# Mutating a nanobody against a Priestia aryabhattai DUF3846 domain-containing protein

Target sequence: MLKVIIVEPNEMPYVREIGDGLYCMRKIVGGYIECVNLGIGLTLVCNEEGKLNGLPPNRIVGGDVIAGTFFLTKREANTGDFVDLSELEIEMLMNDFCEFVIGR

Starting nanobody: QVQLVESGGGLVQPGGSLRLSCAASGFTLSSFQMYWVRQAPGKGPEWLSHMNKDGSSTKYTDSVKGRFTISRDNAKNTLYLQMNSLKPDDTAVYYCVARGNISTLIQYWGQGTQVTVSS

A model of the two together, with the target as the first chain:
């Protein structure tokens, strides 16, 4: 199981444990995944074709619109494996994503 | 224009203390989320501590909780990390980091200061 932060369009972020396989990740984002680096292993995982598939706009990150539900996780520096967020990393990312930037 | 400069690192014996300083110029500390990060030899960087914009909330990673204290002096525009009960595992380069709004992904980093904990 992997402790992540789920960010749904127009919703406050929330912590959840998910299956740590690619299948579970694809189910959450609704398609094939794209990873966006947020610094020091912190990673945003979203639908790579979210805008093309008409998913609702969610947040602006790094000047780009992220469409659909995404989740926040961490990748280990040496292996690239998905690992649990620490309590500090959770607080940090919750602060980053607690605002609703884009409505429907 | 924006600059973060860390100082106060050095060699210290296990159980010792150090106080790191991070002097900011080109911006006001209270405009950013402020962090301390360290990178030990051969390891990935690690977020250690956070202070929110108004200084009302501080948080720490488990490995330093109770030993390290983040603070700031707004008049000097300087962030601090008080490190007590130092262990060899605390040996690393320590960085001060300012993070802006996630919509831009702006992050400012200092050059780092070396802390070595050794007998």
């Amino acid at each position: 199981m992997l402790k992540v932060i789920i960010v749904e369009p127009n919703e406050m972020p929330y912590v959840r444990e998910i299956g740590d396989g690619l299948y579970c990740m694809r189910k959450i984002v609704g398609g094939y995944i794209e990873c966006v680096n947020l610094g020091i292993g912190l990673t945003l995982v979203c639908n790579e074709e979210g805008k093309l598939n008409g998913l609702p706009p969610n947040r602006i990150v790094g000047g780009d619109v992220i469409a659909g539900t995404f989740f926040l996780t961490k990748r280990e520096a040496n292996t690239g494996d998905f690992v649990d967020l620490s309590e500090l990393e959770i607080e940090m990312l919750m602060n980053d994503f607690c605002e609703f930037v884009i409505g429907r | 224009q924006v600059q973060l400069v860390e100082s106060g690192g050095g060699l210290v014996q296990p159980g010792g203390s150090l106080r790191l300083s991070c002097a900011a110029s080109g911006f006001t500390l209270s405009s950013f989320q402020m962090y301390w990060v360290r990178q030990a030899p051969g390891k990935g960087p690690e977020w250690l501590s956070h202070m929110n914009k108004d200084g009302s909330s501080t948080k720490y990673t488990d490995s330093v909780k109770g030993r390290f204290t983040i603070s700031r002096d707004n008049a000097k525009n300087t962030l601090y990390l008080q490190m007590n009960s130092l262990k060899p595992d605390d040996t690393a380069v320590y960085y001060c980091v300012a993070r802006g709004n996630i919509s831009t992904l702006i992050q400012y980093w200092g050059q780092g200061t070396q802390v070595t904990v050794s007998s």

The site on the target combined a hydrophobic patch (Leu38, Ile40, Leu42), a strand and loop from Ile60 to Gly63, and an acidic helix from Glu87 to Phe97, followed by Glu99 and Phe100. Numbering is sequential along each chain and follows no antibody scheme.

At the start, the binder's framework residues Val37, Pro45, Trp47 and Trp109 surrounded target Ile40. The CDR3 backbone paired with target Gly62 and Gly63, while binder Tyr35, His50, Lys59 and Arg99 faced the helix. Structures and binding changes alike were computed, not measured in the lab.

## CDR3 and the helix-facing residues

In round 1, swapping in T104H and Q107W gave a far weaker predicted binder than the starting design. Binder Thr104 had only grazed target Gly62, and binder Gln107 had hydrogen-bonded to the backbone of target Leu38. A bulky tryptophan may not have fitted there, but the variant could not be placed reliably and neither mutation was tested alone. Both were dropped.

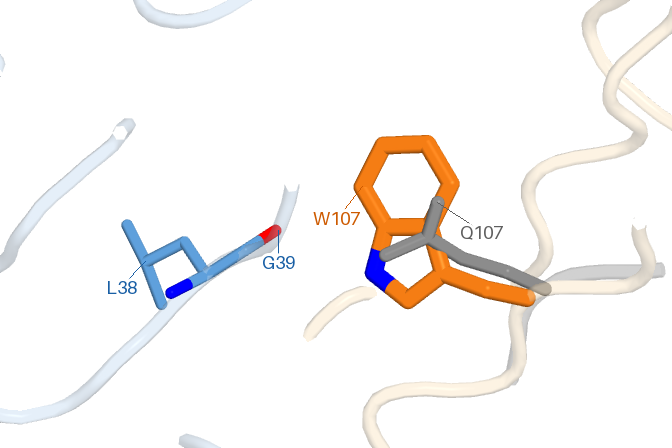
Q107W beside target Leu38 and Gly39, with the old side chain in gray, the new one in orange and target residues in blue. Each close-up shows one of several predicted models, with close polar atoms joined by dashes; the text counts only contacts that most of the models share.

In the Q33L and H50K variant of round 2, predicted recognition of the target was poorer. Binder Gln33 had brushed target Asn95, whereas Leu33 found no lasting partner. Binder Lys50 replaced the histidine's hydrogen bond to target Glu91 with a salt bridge, and binder Trp47 reached target Glu89. These favorable-looking contacts did not explain the decline, and the starting design remained the running best.

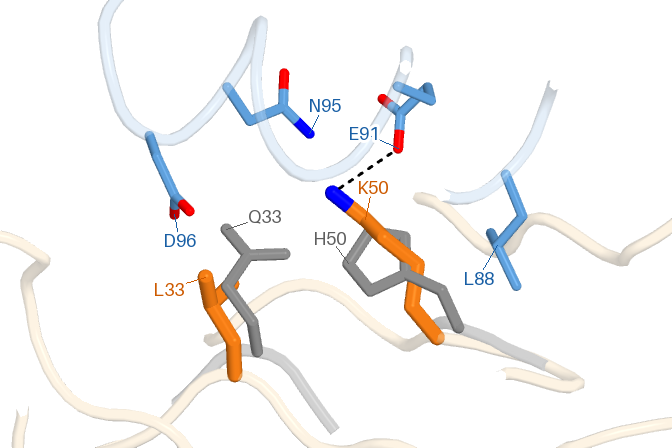
H50K and Q33L with target Leu88, Glu91, Asn95 and Asp96.

Round 3 tried I102N and S103A; modelled binding dropped sharply. Binder Ile102 had rested against target Asp96 and Phe97, and binder Ser103 against target Ile60, with their backbones supplying the pairing to the target's glycines. The variant had no dependable placement and was discarded. Putting polar asparagine beside a phenyl ring was a plausible cost, though the alanine may also have contributed.

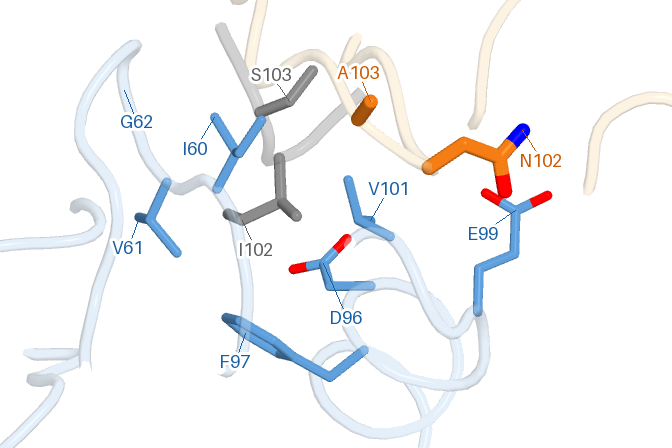
S103A and I102N, laid onto the earlier design's pose, with target Ile60, Gly62, Asp96 and Phe97.

When Q33L and L105V were applied in round 4, binding was predicted to weaken greatly. Binder Leu105 had lain across target Leu38, Val61 and Gly62, while binder Gln33 was peripheral. The shorter, beta-branched valine may have failed to span that surface, although the new complex was too uncertain to show it. Neither mutation was kept.

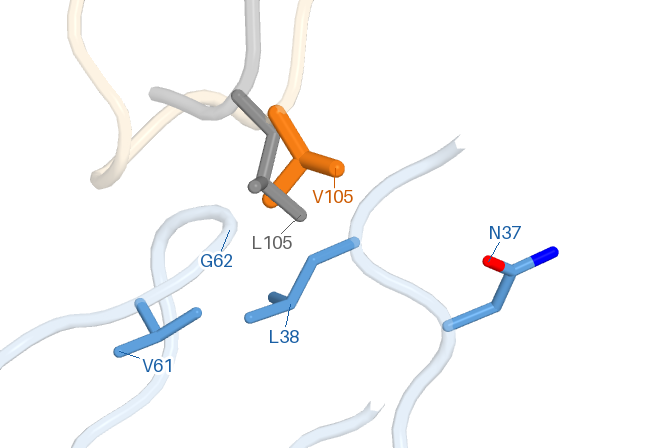
L105V among target Asn37, Leu38, Val61 and Gly62.

Swapping in Y35F and K59N in round 5 left predicted binding about equally good. Binder Phe35 covered target Met92 as tyrosine had, suggesting that the hydroxyl was dispensable. Binder Asn59 kept the lysine's contact with target Glu91 and added a hydrogen bond. Elsewhere, binder Gln33 and Ser57 gained hydrogen bonds to target Asp96 and Glu91 respectively, while binder Gln107 lost its bond to target Leu38. The starting design stayed.

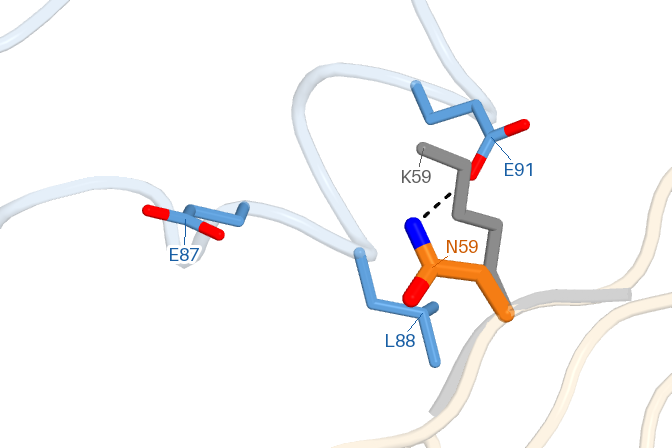
K59N next to target Glu87, Leu88 and Glu91.

In the I102Y and L105S variant of round 6, computed recognition was far poorer. The mutations replaced the aliphatic side chains that had met target Phe97 and Val61, one with a larger ring and the other with a small polar group. No trustworthy arrangement emerged, so disrupted hydrophobic packing was only an inference. The pair was set aside.

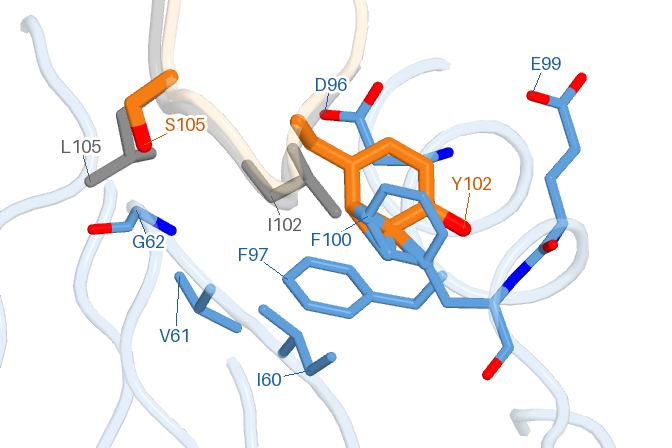
I102Y and L105S with target Val61, Gly62, Asp96 and Phe97.

## The target helix and the strand edge

Round 7 tried Y35R and S103K; modelled binding rose. Binder Arg35 kept the tyrosine's contact with target Met92, hydrogen-bonded to that residue's backbone and formed a salt bridge with target Asp96. Binder Lys103 preserved the serine's backbone pairing and contact with target Ile60.

Binder Gln33 also engaged target Asn95 and Asp96, and binder His50 met target Met92, while binder Arg99 left Met92 and binder Gln107 lost its hydrogen bond. Added positive charge probably suited this acidic target, but the credit could not be divided. The pair became the running best.

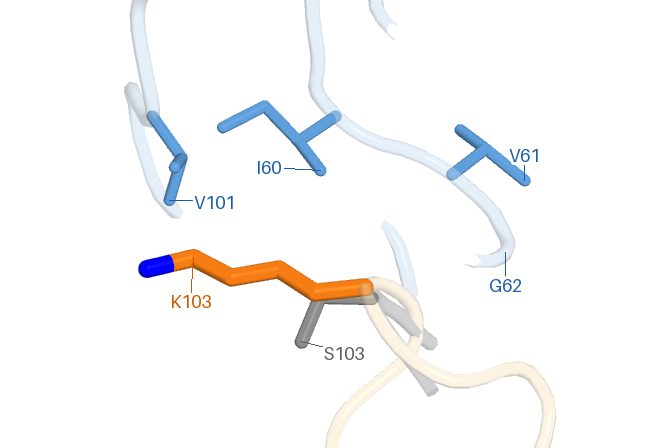
S103K beside target Ile60, Val61, Gly62 and Val101.

When R35S and H50M were applied in round 8, binding was expected to persist about unchanged. Binder Ser35 gave up the salt bridge and scarcely reached target Met92. Binder Met50 lay along target Leu88, Glu91 and Met92, where histidine had met Glu91, Met92 and Asn95. Binder Arg99 shifted its packing from target Asp96 to Met92, and binder Gln107 regained its hydrogen bond. These changes may have compensated, or Arg35 may have mattered less than it appeared. The running best stood.

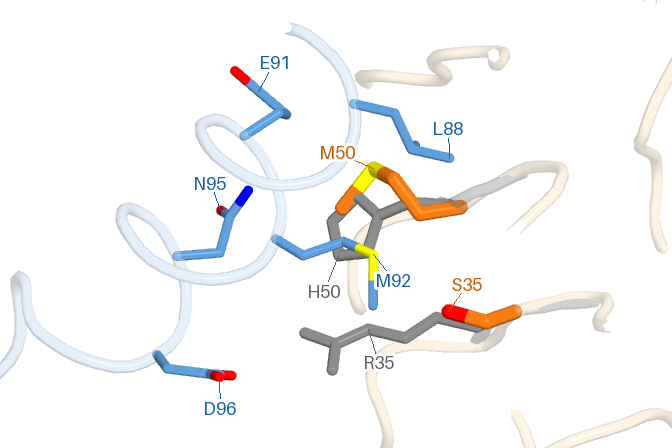
H50M and R35S with target Leu88, Glu91, Met92, Asn95 and Asp96.

Swapping in K59L and L105K in round 9 produced a much weaker predicted binder. Binder Lys59 had stretched over target Glu87, Leu88 and Glu91, but Leu59 reached only Glu91, and binder Ser57 lost its hydrogen bond to that glutamate. Binder Lys105 kept target Gly62 but lost Val61. Charge had been removed near acidic residues and introduced at a hydrophobic spot, either of which could have hurt. Both mutations were dropped.

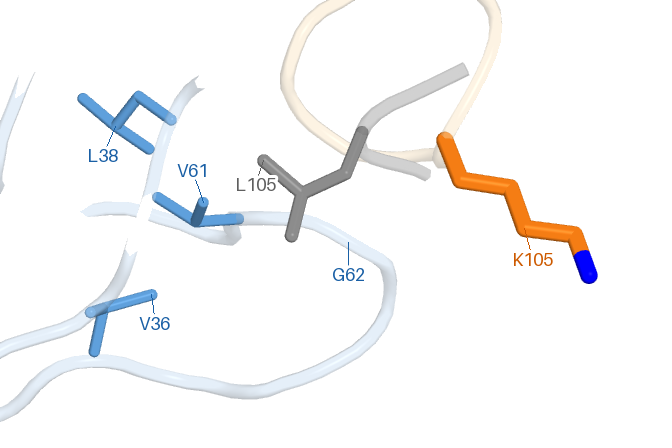
L105K near target Val36, Leu38, Val61 and Gly62.

In the K59H and I102H variant of round 10, predicted recognition was poorer. Binder His59 hydrogen-bonded to target Glu91 as binder Ser57 let go of it, but missed target Glu87 and Leu88. Binder His102 bonded to target Glu99, abandoning the isoleucine's contacts with target Asp96 and Phe97 and its backbone bond to Gly62. A polar ring may have drawn CDR3 out of its seat, though its effect was not isolated. The variant was not kept.

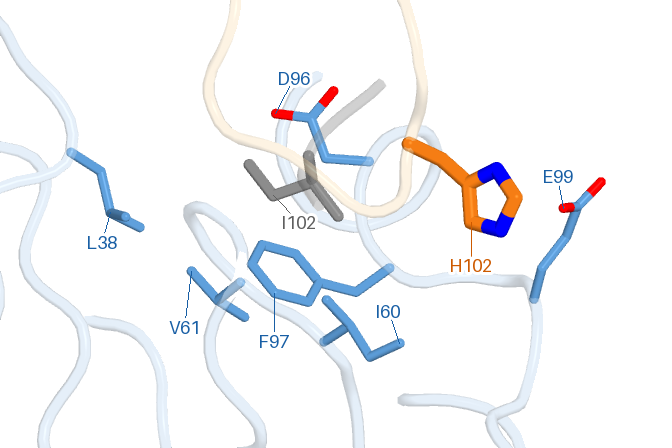
I102H with target Val61, Asp96, Phe97 and Glu99.

## The helix end and neighboring loops

Round 11 tried Q33H and K53R; computed binding rose. Binder His33 stayed against target Asn95, exchanging the glutamine's hydrogen bond to Asp96 for bonds to the Asn95 backbone and target Glu99. Binder Lys53 had lacked a steady partner, whereas Arg53 formed a salt bridge with Glu99. Binder His50 also bonded to target Asn95, and binder Lys103 reached target Phe100. Recruiting Glu99, whose carboxylate suits arginine's flat guanidinium group, was a likely reason for the gain. Both mutations joined the running best.

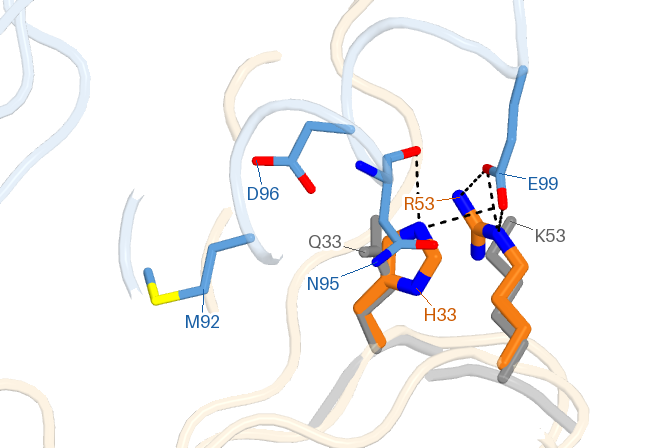
Q33H and K53R with target Met92, Asn95, Asp96 and Glu99.

When H33Q and R35L were applied in round 12, binding was predicted to stay about level. Binder Leu35 retained packing against target Met92 without the arginine's polar bonds. Binder Gln33 left target Glu99 and bonded to the Met92 backbone and Asp96, perhaps standing in for the arginine. Binder Arg53 lost its salt bridge and binder His50 left target Asn95, but His50 and binder Trp47 gained contact with target Leu88. The helix apparently could be held in more than one way. The running best was unchanged.

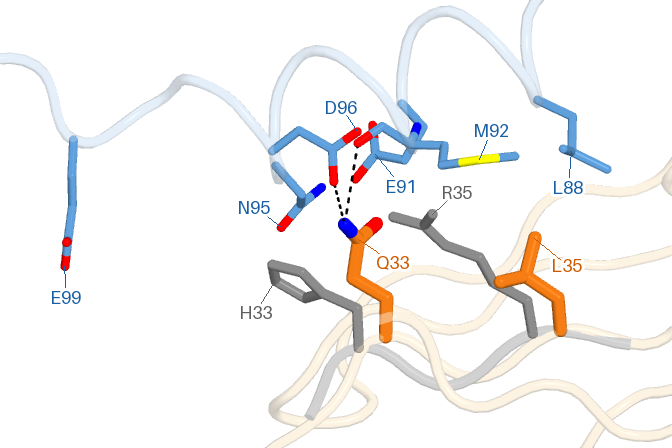
H33Q and R35L with target Leu88, Met92, Asn95, Asp96 and Glu99.

Swapping in R35Y and I102F in round 13 left a far weaker predicted binder. The variant could not be positioned with confidence and was discarded. Tyrosine removed the charge facing target Asp96, but had been accommodated in the starting design. Suspicion therefore fell more on binder Phe102, whose ring may have been too large for the isoleucine's place beside target Phe97.

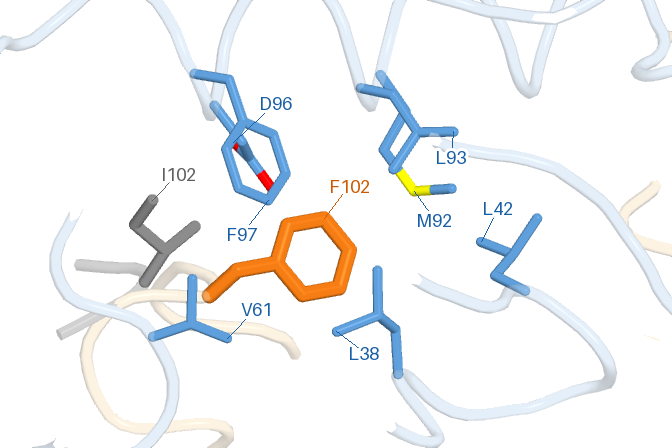
I102F among target Leu38, Val61, Met92, Asp96 and Phe97.

In the N101Y and I102V variant of round 14, predicted recognition was better. Binder Asn101 had only skimmed target Phe100, while Tyr101 lay against target Glu99 and Phe100. Binder Val102 preserved the isoleucine's backbone bond to target Gly62 and its packing with Asp96 and Phe97. The broad aromatic contact plausibly helped, although a better fit by valine could not be excluded. Both were carried forward.

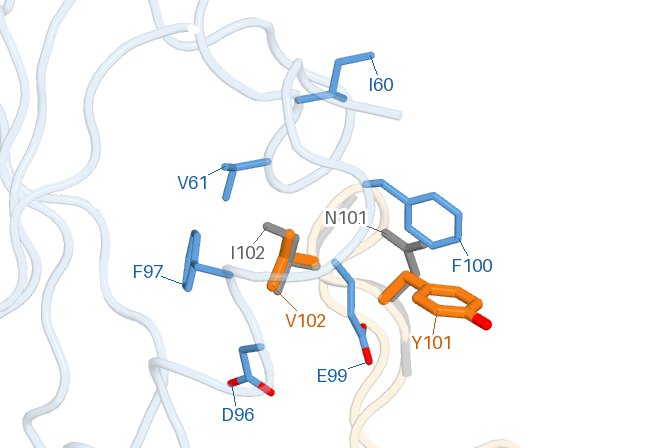
I102V and N101Y with target Asp96, Phe97, Glu99 and Phe100.

Round 15 tried Y101S and K103P; modelled binding dropped. Binder Ser101 left target Phe100 and bonded to the backbone of target Asn95. Binder Pro103, which has no backbone NH, kept the bond to target Gly62 but lost the one to Gly63. Binder Val102 switched its backbone bond from target Gly62 to Asp96, and binder His33 lost its bond to target Glu99. Lost aromatic packing and a rearranged CDR3 were both possible causes, and the pair was rejected.

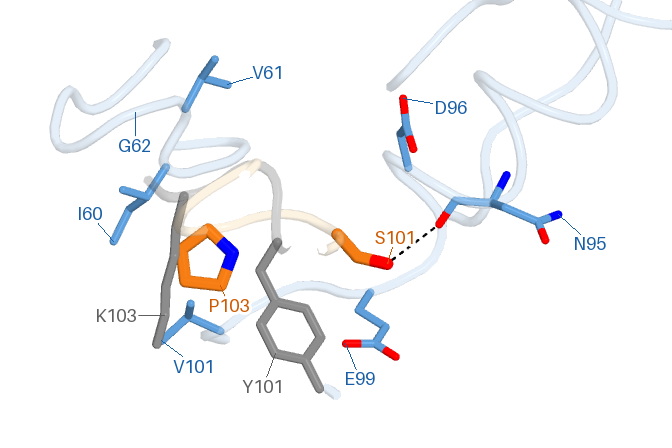
K103P and Y101S with target Ile60, Gly62, Asn95, Asp96 and Glu99.

When R53E and K103N were applied in round 16, binding was expected to weaken greatly. Binder Glu53 lost the arginine's hold on target Glu99, and binder His33 stopped hydrogen-bonding to it. Binder Asn103 kept the backbone pairing and the contact with target Ile60. Repulsion between the glutamates was a likely cause, perhaps compounded by losing the lysine's charge. Neither mutation was kept.

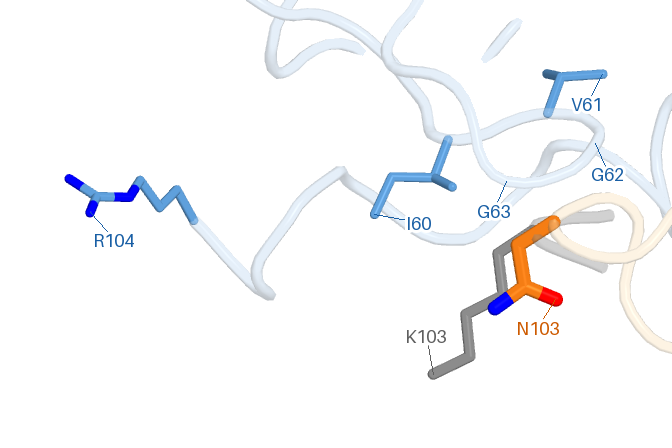
K103N beside target Ile60, Val61, Gly62, Gly63 and Arg104.

## The whole interface

The overall best design came from round 14 and carried Q33H, Y35R, K53R, N101Y, I102V and S103K. Its predicted binding was far better than the starting design's, and its interface was modelled with confidence.

Final nanobody: QVQLVESGGGLVQPGGSLRLSCAASGFTLSSFHMRWVRQAPGKGPEWLSHMNRDGSSTKYTDSVKGRFTISRDNAKNTLYLQMNSLKPDDTAVYYCVARGYVKTLIQYWGQGTQVTVSS

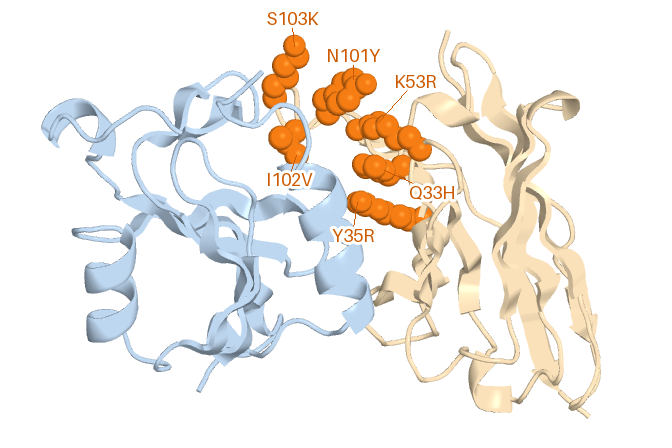
The final complex, with the target in pale blue, the binder in pale orange and side chains that differ from the start as orange spheres.

Because mutations came in pairs, preferences at single positions remained inferences. The predictions favored a hydrophobic center, with the unmutated framework around target Ile40, valine or isoleucine at binder position 102 against target Phe97, and leucine at binder position 105 against target Val61. Alongside these, they favored a CDR3 backbone paired with target Gly62 and Gly63, lysine at binder position 103, and an aromatic side chain at binder position 101 against target Phe100.

Along the acidic helix and the following loop, they favored positive charges and hydrogen-bond donors: binder His33 and Arg53 toward target Glu99, binder Arg35 and Arg99 toward target Asp96, binder His50 toward target Asn95, and binder Ser57 and Lys59 toward target Glu91. Binder position 35 was comparatively tolerant, accepting phenylalanine, serine or leucine alongside a second mutation.

The predictions disfavored binders with polar or aromatic residues at position 102, shorter or charged residues at 105, proline at 103, negative charge at 53, or added bulk at 104 and 107 together.